The target is a bacterial pyridine nucleotide-disulphide oxidoreductase dimerisation domain-containing protein, or possibly one domain of it: MRYDFIPTAVFTDPSIGTVGYSEAQAREEFGEVAVYRSAFRPLKHTLSGSTERALVKLVVDTASDRVVGLHIVGQDAGEIVQGFAVAIKAGATKAVFDSTIGIHPTLAEEIVTLRNPVASPASALDI

The starting design is a 64-residue minibinder: MSRREYRRLMRRVRRLIEKIFDALENGDDPKVIRRLVRKTIRAYERNGFYLSAQMIRNLFEDYD

Co-folded model of the target and the binder:
């Protein structure tokens, strides 16, 4: 059965949210993928004096340029993923993400500002 | 699970995840990151948080 981009969140501390394919699932389904990942301290937390960090990860099918996965650790991960799930289900490309103006300051703006993919996931440990 | 036990688990997992963030920022040996990821997964699993464990596994699958 085809994956239907069901968004999922857990409200532990930290919160975790996902929608779409893992890297392994995407490689099996689509072949070549690009992965974008950032671990960062959101500027909104800096303004509040918080030191909490977050991680976002995008999985992109390079043949179609579609964003096929989004994975988040951080404050409001479920709310953020819920919004992006619609875009991902609709077939939004990485180009569309790149052309979307981020709301400053938000955690979610990082998702539309990722520009440099990571090396291949299994061999990235050799960099 | 009692409220006290829940809070203790959440503090442990947060500390493990912060160590993962530190290791990523420092460019530490990937084996260190993998060990921390596996510890995080086990902490969730031992306490019945199987969905959380799977989501961590997916987030850090290049280290698992």
């Amino acid at each position: 059965m085809r994956y239907d981009f069901i968004p999922t969140a857990v409200f532990t501390d930290p919160s975790i949210g996902t929608v779409g394919y893992s890297e392994a699932q995407a490689r099996e389904e689509f072949g070549e993928v690009a992965v974008y990942r950032s671990a960062f301290r959101p500027l909104k937390h800096t303004l509040s004096g918080s030191t909490e960090r977050a991680l976002v990860k995008l999985v992109v099918d390079t043949a179609s340029d579609r964003v096929v996965g989004l994975h988040i650790v951080g404050q409001d991960a479920g709310e953020i993923v819920q919004g992006f799930a619609v875009a991902i289900k609709a077939g939004a490309t990485k180009a569309v993400f790149d052309s979307t103006i981020g709301i400053h300051p938000t955690l979610a703006e990082e998702i539309v500002t990722l520009r440099n993919p990571v090396a291949s996931p299994a061999s990235a440990l050799d960099i | 699970m009692s409220r006290r036990e829940y809070r203790r688990l959440m503090r442990r997992v947060r500390r493990l995840i912060e160590k993962i963030f530190d290791a990523l920022e420092n460019g530490d040996d990937p084996k260190v990151i993998r060990r921390l990821v596996r510890k995080t997964i086990r902490a969730y699993e031992r306490n019945g948080f199987y969905l959380s464990a799977q989501m961590i596994r997916n987030l850090f699958e290049d280290y698992d």

The binder's helix 1 lies along target loops bearing D13, P14, E52 and R53. Helix 3 covers strands bearing target T8, V10, I16 and T18, and the tail reaches target S22, E23 and A24. All structures and outcomes here are computed rather than measured. Residues are the binder's unless marked as the target's, and each design modifies the current lead, initially the starting design.

What do D22E and F60I do, given that D22 forms a salt bridge with target R53 and F60 rests on target L55?

Result: The modelled interaction is about the same, and the starting design stays. E22 touches target R53 without the bridge, and I60 has no lasting contact, suggesting that neither original contact is essential.

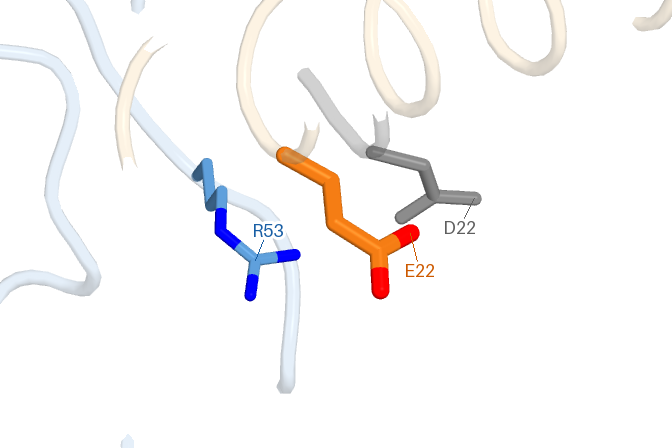
D22E beside target R53, with the old side chain gray, the new one orange and target residues blue. The close-ups each come from a single predicted structure, whose polar contacts are dashed; the discussion ignores those that don't recur across predictions.

Y6 grazes target F11 and T12, M10 lies against target T12 and D13, and E61 bridges to target K57 near the acidic target E23. What follows from Y6N, M10S and E61N?

Result: The modelled interaction gets stronger, making this the current lead. N6 has no steady partner, S10 hydrogen-bonds to the backbone of target D13, and N61 touches target A24. The new bond and reduced repulsion may both help.

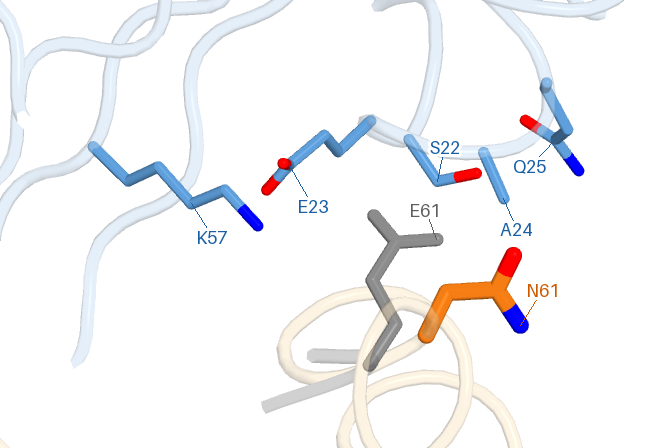
E61N with target S22, E23, A24 and K57.

How do L24H and E25K fare, where L24 leans on target R37 and E25 brushes target A39 and R53?

Result: The pair weakens the modelled interaction and is dropped. H24 only skims target R37, and K25 finds no stable contact. Lysine plausibly suits this arginine-bearing surface poorly.

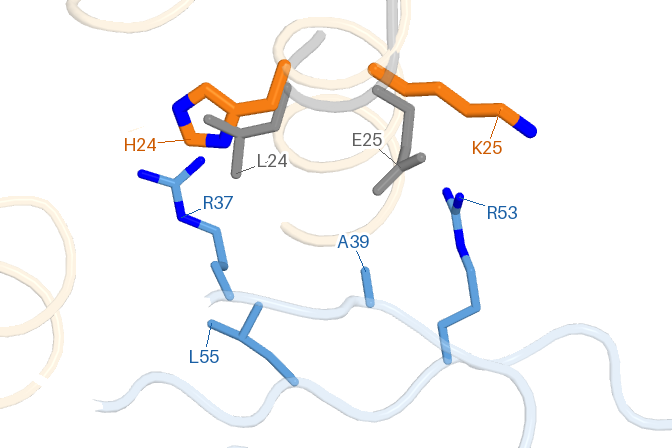
L24H and E25K near target R37, A39 and R53.

I17 touches target P14, while M55 spreads over target T8 to V10 and I16 to T18. What happens with I17V and M55R?

Result: The modelled interaction gets weaker. V17 loses its contact, and R55 hydrogen-bonds to target T8 but packs only against target V10 and I16. Reduced packing at either position could be responsible.

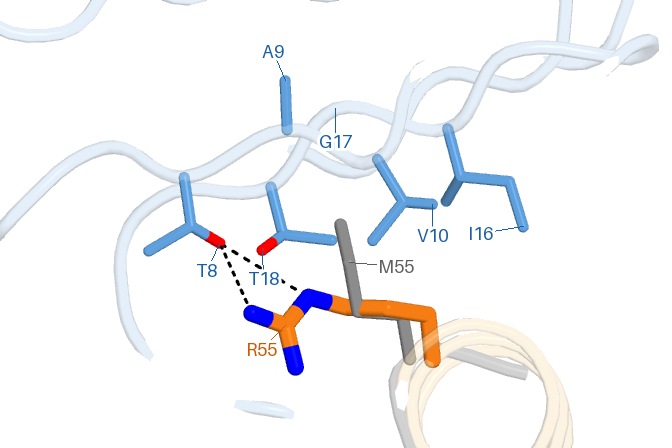
M55R over target T8, V10, I16 and T18.

What about L24V and Y44H, when L24 meets target R37 and Y44 lightly touches target T12 to P14 and I16?

Result: The modelled interaction becomes far weaker, and the binder shifts. V24 meets target I127 instead, while H44 has no steady contact. The original residues may help seat the binder, though their modest contacts hardly explain so large a loss.

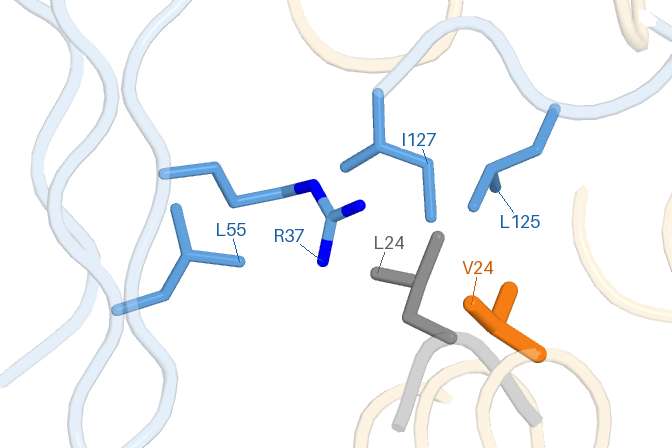
L24V with target R37, L55, L125 and I127.

R14 bridges to target D13 and E52, F21 nestles against target A39 and R53 to L55, and D62 bridges to target K57. How do R14K, F21D and D62W affect the design?

Result: They weaken the modelled interaction and shift the pose. K14 keeps both bridges but lacks arginine's hydrogen bond to the backbone of target R53. D21 trades some packing for a bridge to that residue, and W62 finds no lasting partner. Charge pairing alone seems insufficient here.

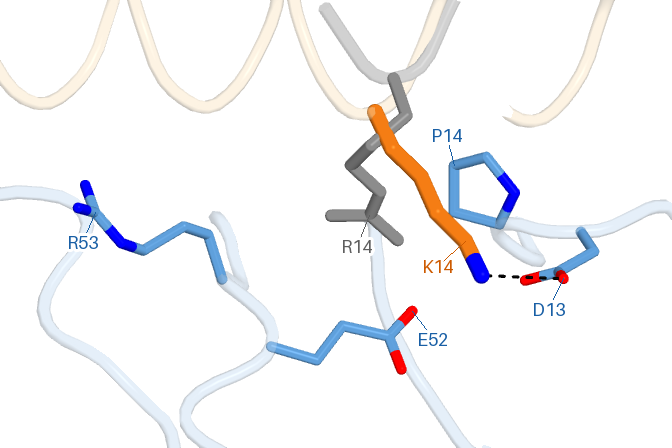
R14K among target D13, P14, E52 and R53.

What do R14E and D22E bring, with R14 paired to target D13 and E52, and D22 to target R53?

Result: A far weaker modelled interaction follows. E22 keeps its bridge, but E14 loses both and sits near target D13, while S10 and E18 lose their backbone hydrogen bonds. Repulsion between acids probably unsettles this stretch.

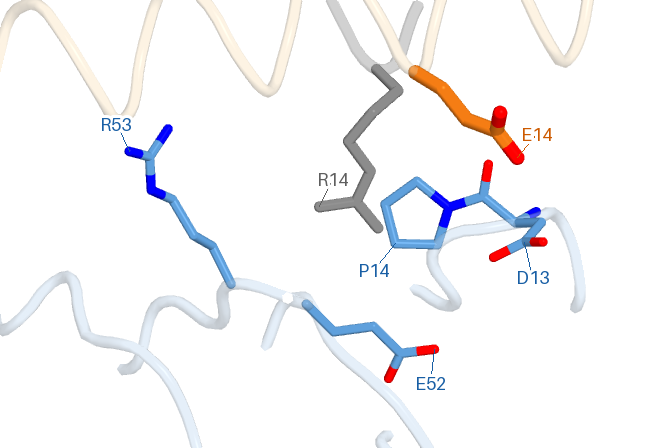
R14E facing target D13 and E52.

L24 contacts target R37, and N61 contacts target A24. Do L24W and N61M make a difference?

Result: The modelled interaction is essentially unchanged, so neither is kept. W24 reaches target L55 as well as target R37, while M61 makes no steady contact and I17, F21 and L51 lose some packing. Gains and losses may cancel.

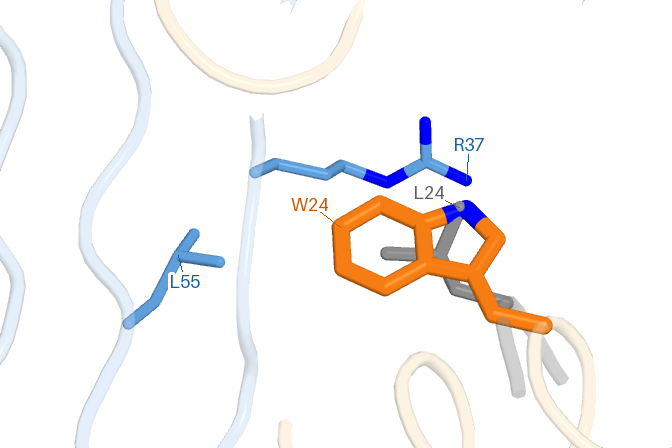
L24W beside target R37 and L55.

L51 rests on target T8 and V10, and S52 skims target V10, T12 and I16. What comes of L51K and S52A?

Result: The modelled interaction strengthens, and this becomes the current lead. K51 still lies against target V10, A52 skims the same residues, and Y44 settles onto target T12. These small changes leave the gain unexplained, although alanine's preference for helices could contribute.

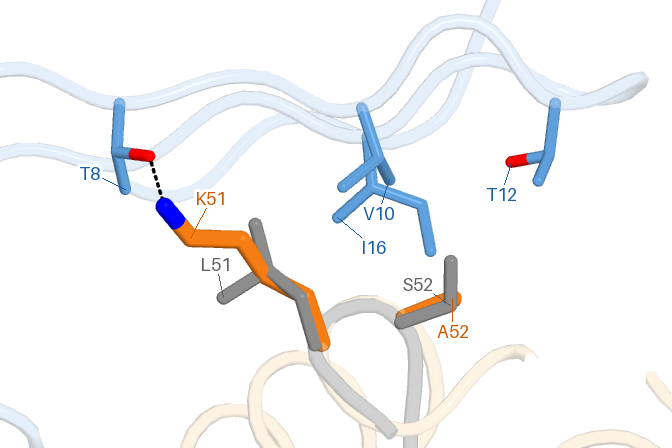
L51K and S52A near target T8, V10, T12 and I16.

How do S10N and M55Q perform, where S10 bonds to the backbone of target D13 and M55 spans the target strands?

Result: The modelled interaction is weaker. N10 touches target D13 without the hydrogen bond. Q55 bonds to target T8 but gives up target A9 and G17. Either amide may fit less closely than the residue it replaces.

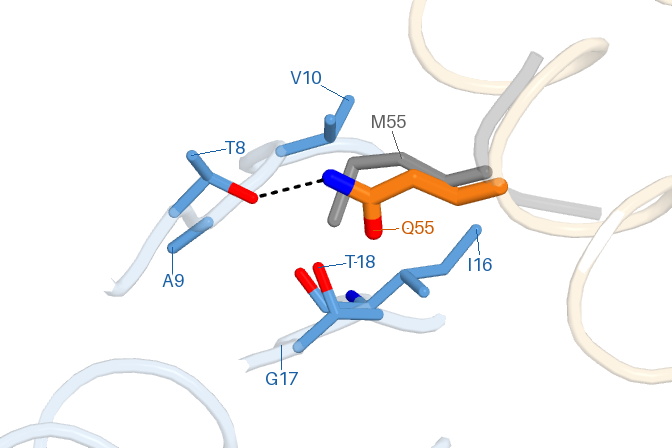
M55Q over target T8 to V10 and I16 to T18.

A52 lightly contacts target V10, T12 and I16, while N61 bonds to target S22 and touches target A24. What is the effect of A52N and N61E?

Result: The modelled interaction holds about level, and the current lead stays. N52 hydrogen-bonds to target T12, and E61 to the backbone of target E23 and A24. Lost packing at I17, Y44 and M55, or the added acid near target E23, may offset these bonds.

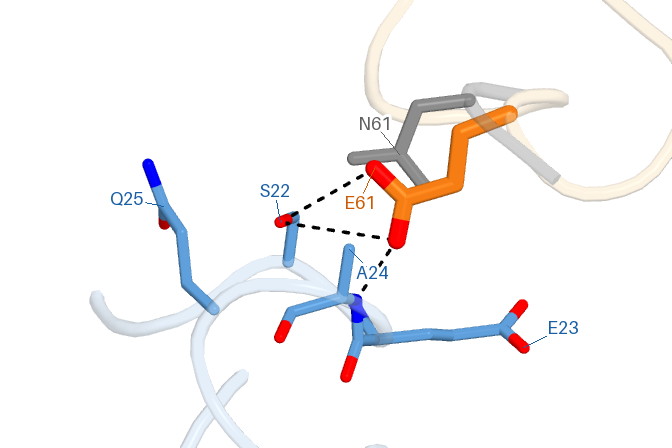
N61E alongside target S22 to Q25.

S10 bonds to target D13, E18 holds target R53 through hydrogen bonds, packing and a salt bridge, and Y63 grazes target R37. What do S10N, E18D and Y63R change?

Result: Together they weaken the modelled interaction. N10 again lacks serine's bond, and R63 merely brushes target A24 and A124. D18 keeps the bridge but loses packing and its bond to the backbone of target R53, perhaps because aspartate is shorter.

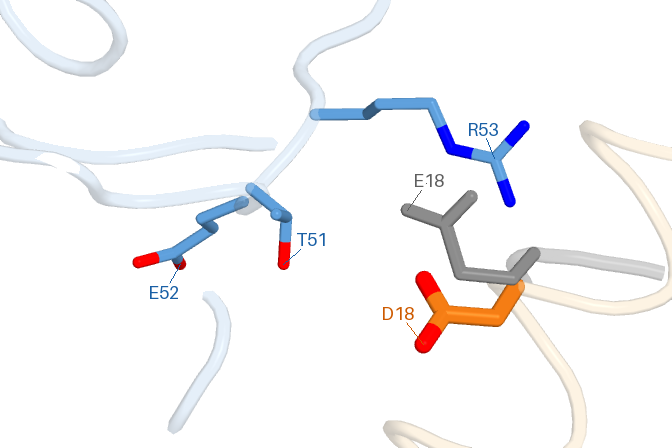
E18D near target T51, E52 and R53.

What happens with A52N and D62V, given that A52 skims target V10, T12 and I16, and D62 lies against the like-charged target E23?

Result: The modelled interaction gets stronger, and both substitutions enter the current lead. N52 rests on target V10 and bonds to target T12, while V62 has no steady contact. An added hydrogen bond and relief of repulsion are plausible contributors.

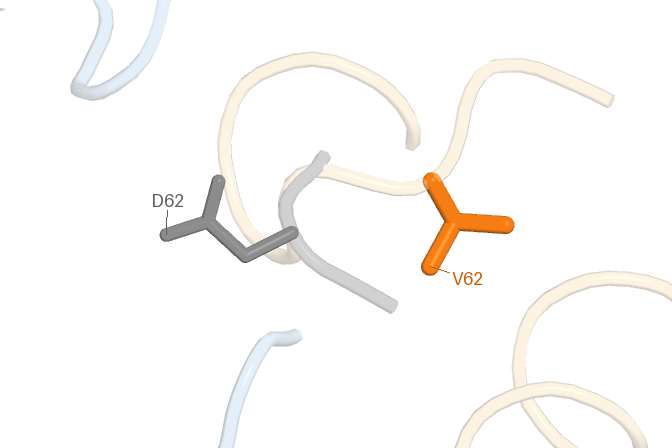
D62V, with the earlier binder overlaid on this design's pose and no target residue near enough to draw.

F21 covers target A39 and R53 to L55, whereas N61 now only grazes target E23 and A24. Where do F21D and N61V take the design?

Result: The modelled interaction gets much weaker. V61 touches target A24. D21 bridges to target R53 but leaves target A54 and L55, and R14 loses target E52. A salt bridge appears to be poor compensation for broad aromatic packing.

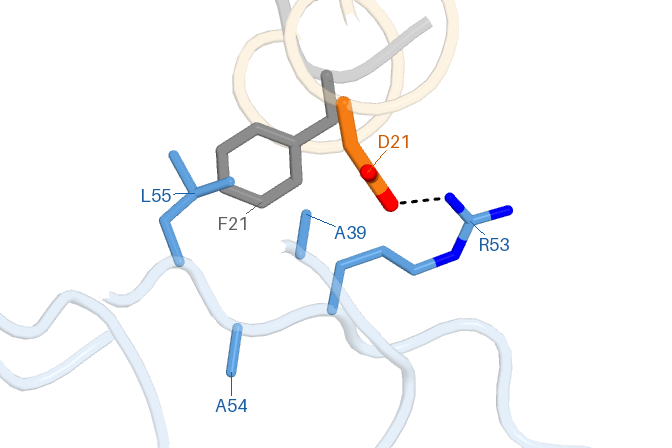
F21D with target A39, R53, A54 and L55.

With E18 paired to target R53 and M55 lying across the target strands, how do E18R and M55E fare?

Result: They leave the modelled interaction far weaker. R18 retains only the bond from its own backbone to target R53. E55 bonds to target T18 but packs only against target I16. Losing a charge pair and placing an acid on a partly nonpolar patch are both likely costs.

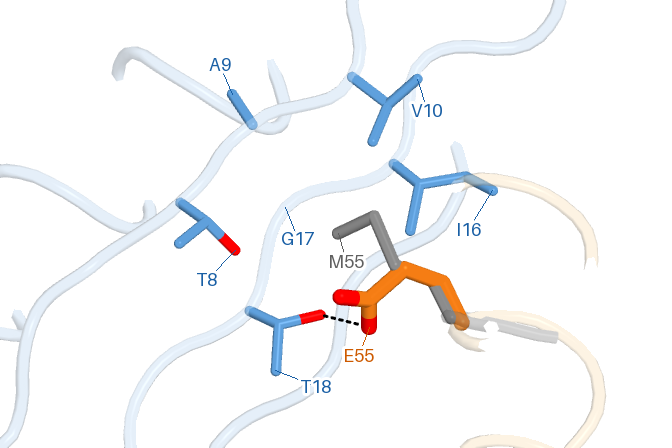
M55E over target T8, V10, I16 and T18.

E18 engages both the side chain and backbone of target R53, and V62 has no regular partner. What follows from E18D and V62D?

Result: The modelled interaction weakens. D18 again holds target R53 less fully, and D62 returns beside target E23. Shorter reach and renewed repulsion may each play a part.

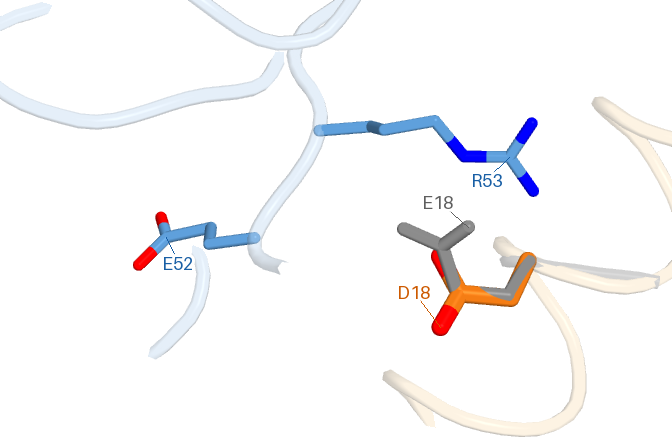
E18D beside target E52 and R53.

L24 touches target R37, I33 has no stable target contact, and N58 meets target S22. What do L24V, I33Q and N58L do?

Result: A weaker modelled interaction emerges. Q33 reaches target L125, L58 stays on target S22, and V24 again exchanges target R37 for target I127. Valine may be too short here, though it is never tested alone.

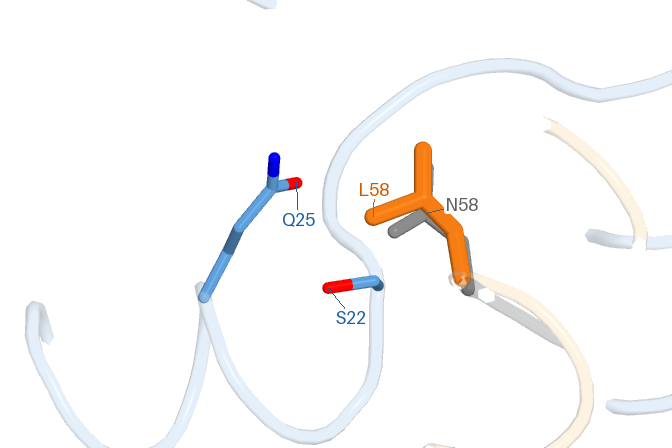
N58L near target S22 and Q25.

K51 now bonds to target T8 and lies against target T8 and V10, while N61 brushes target E23 and A24. What comes of K51L and N61E?

Result: The modelled interaction gets weaker. L51 keeps the packing but cannot make lysine's hydrogen bond. E61 gains bonds to target S22, E23 and A24, which may not repay that loss or the cost of neighbouring acids.

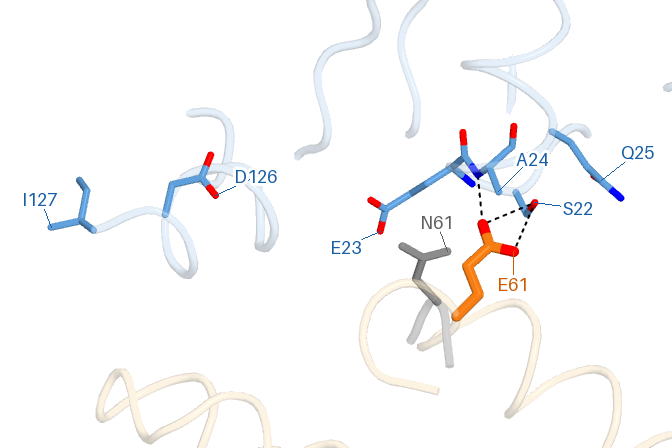
N61E with target S22 to Q25, D126 and I127.

F21 sits against target A39 and R53 to L55, E25 bridges to target R53, and M55 spans the target strands. How do F21Y, E25W and M55H turn out?

Result: The modelled interaction is much weaker. Y21 adds bonds to the backbone of target A54 and L55, and W25 trades its bridge for contact with target F40 and R41. H55 keeps only target I16 and T18, while E18 and K51 lose hydrogen bonds. The new rings may gain contacts at the expense of the existing fit.

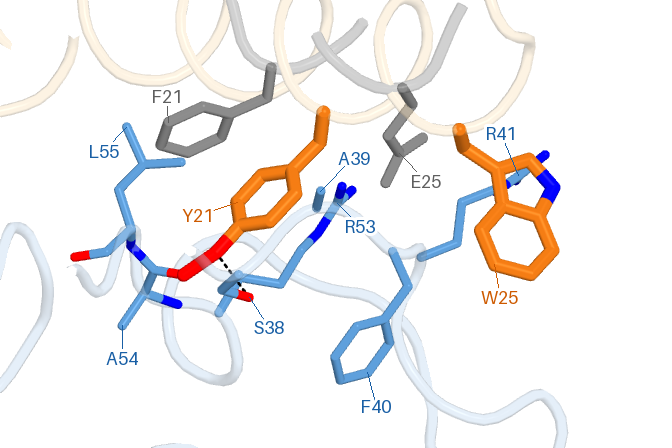
F21Y and E25W among target S38 to R41 and R53 to L55.

The best design overall is the one made by A52N and D62V. It differs from the start by Y6N, M10S, L51K, S52N, E61N and D62V, and has a far stronger modelled interaction and a confidently predicted interface.

Its sequence is: MSRRENRRLSRRVRRLIEKIFDALENGDDPKVIRRLVRKTIRAYERNGFYKNAQMIRNLFNVYD

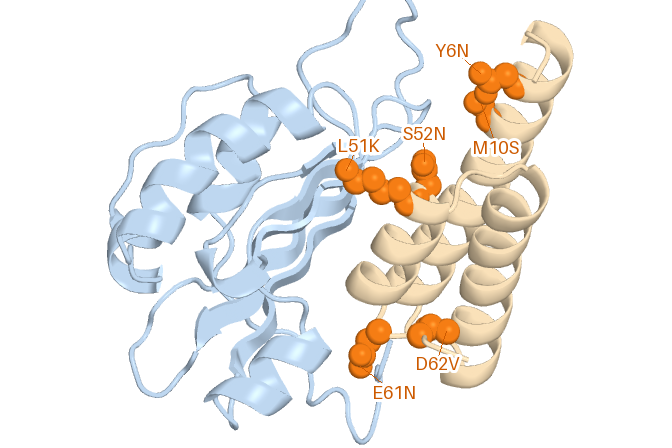
The final complex, with the target pale blue, the binder pale orange and side chains that differ from the start as orange spheres.

Because substitutions always come in groups, the preferences at single positions are inferences. On helix 1, the predictions favor a small hydrogen-bonding S10 at target D13, a positive R14 pairing with target D13 and E52, and a long acidic E18 at target R53. They also favor an aromatic F21 against target A39 and R53 to L55, and a sizeable nonpolar residue at position 24 beside target R37. On helix 3, they favor a flexible, nonpolar M55 across the strands, with K51 and N52 bonding to target T8 and T12, followed by uncharged residues at positions 61 and 62 near target E23. They disfavor reversing the charge at position 14 or 18, shortening E18 or L24, and trading the packing of F21 or M55 for charged or polar contacts.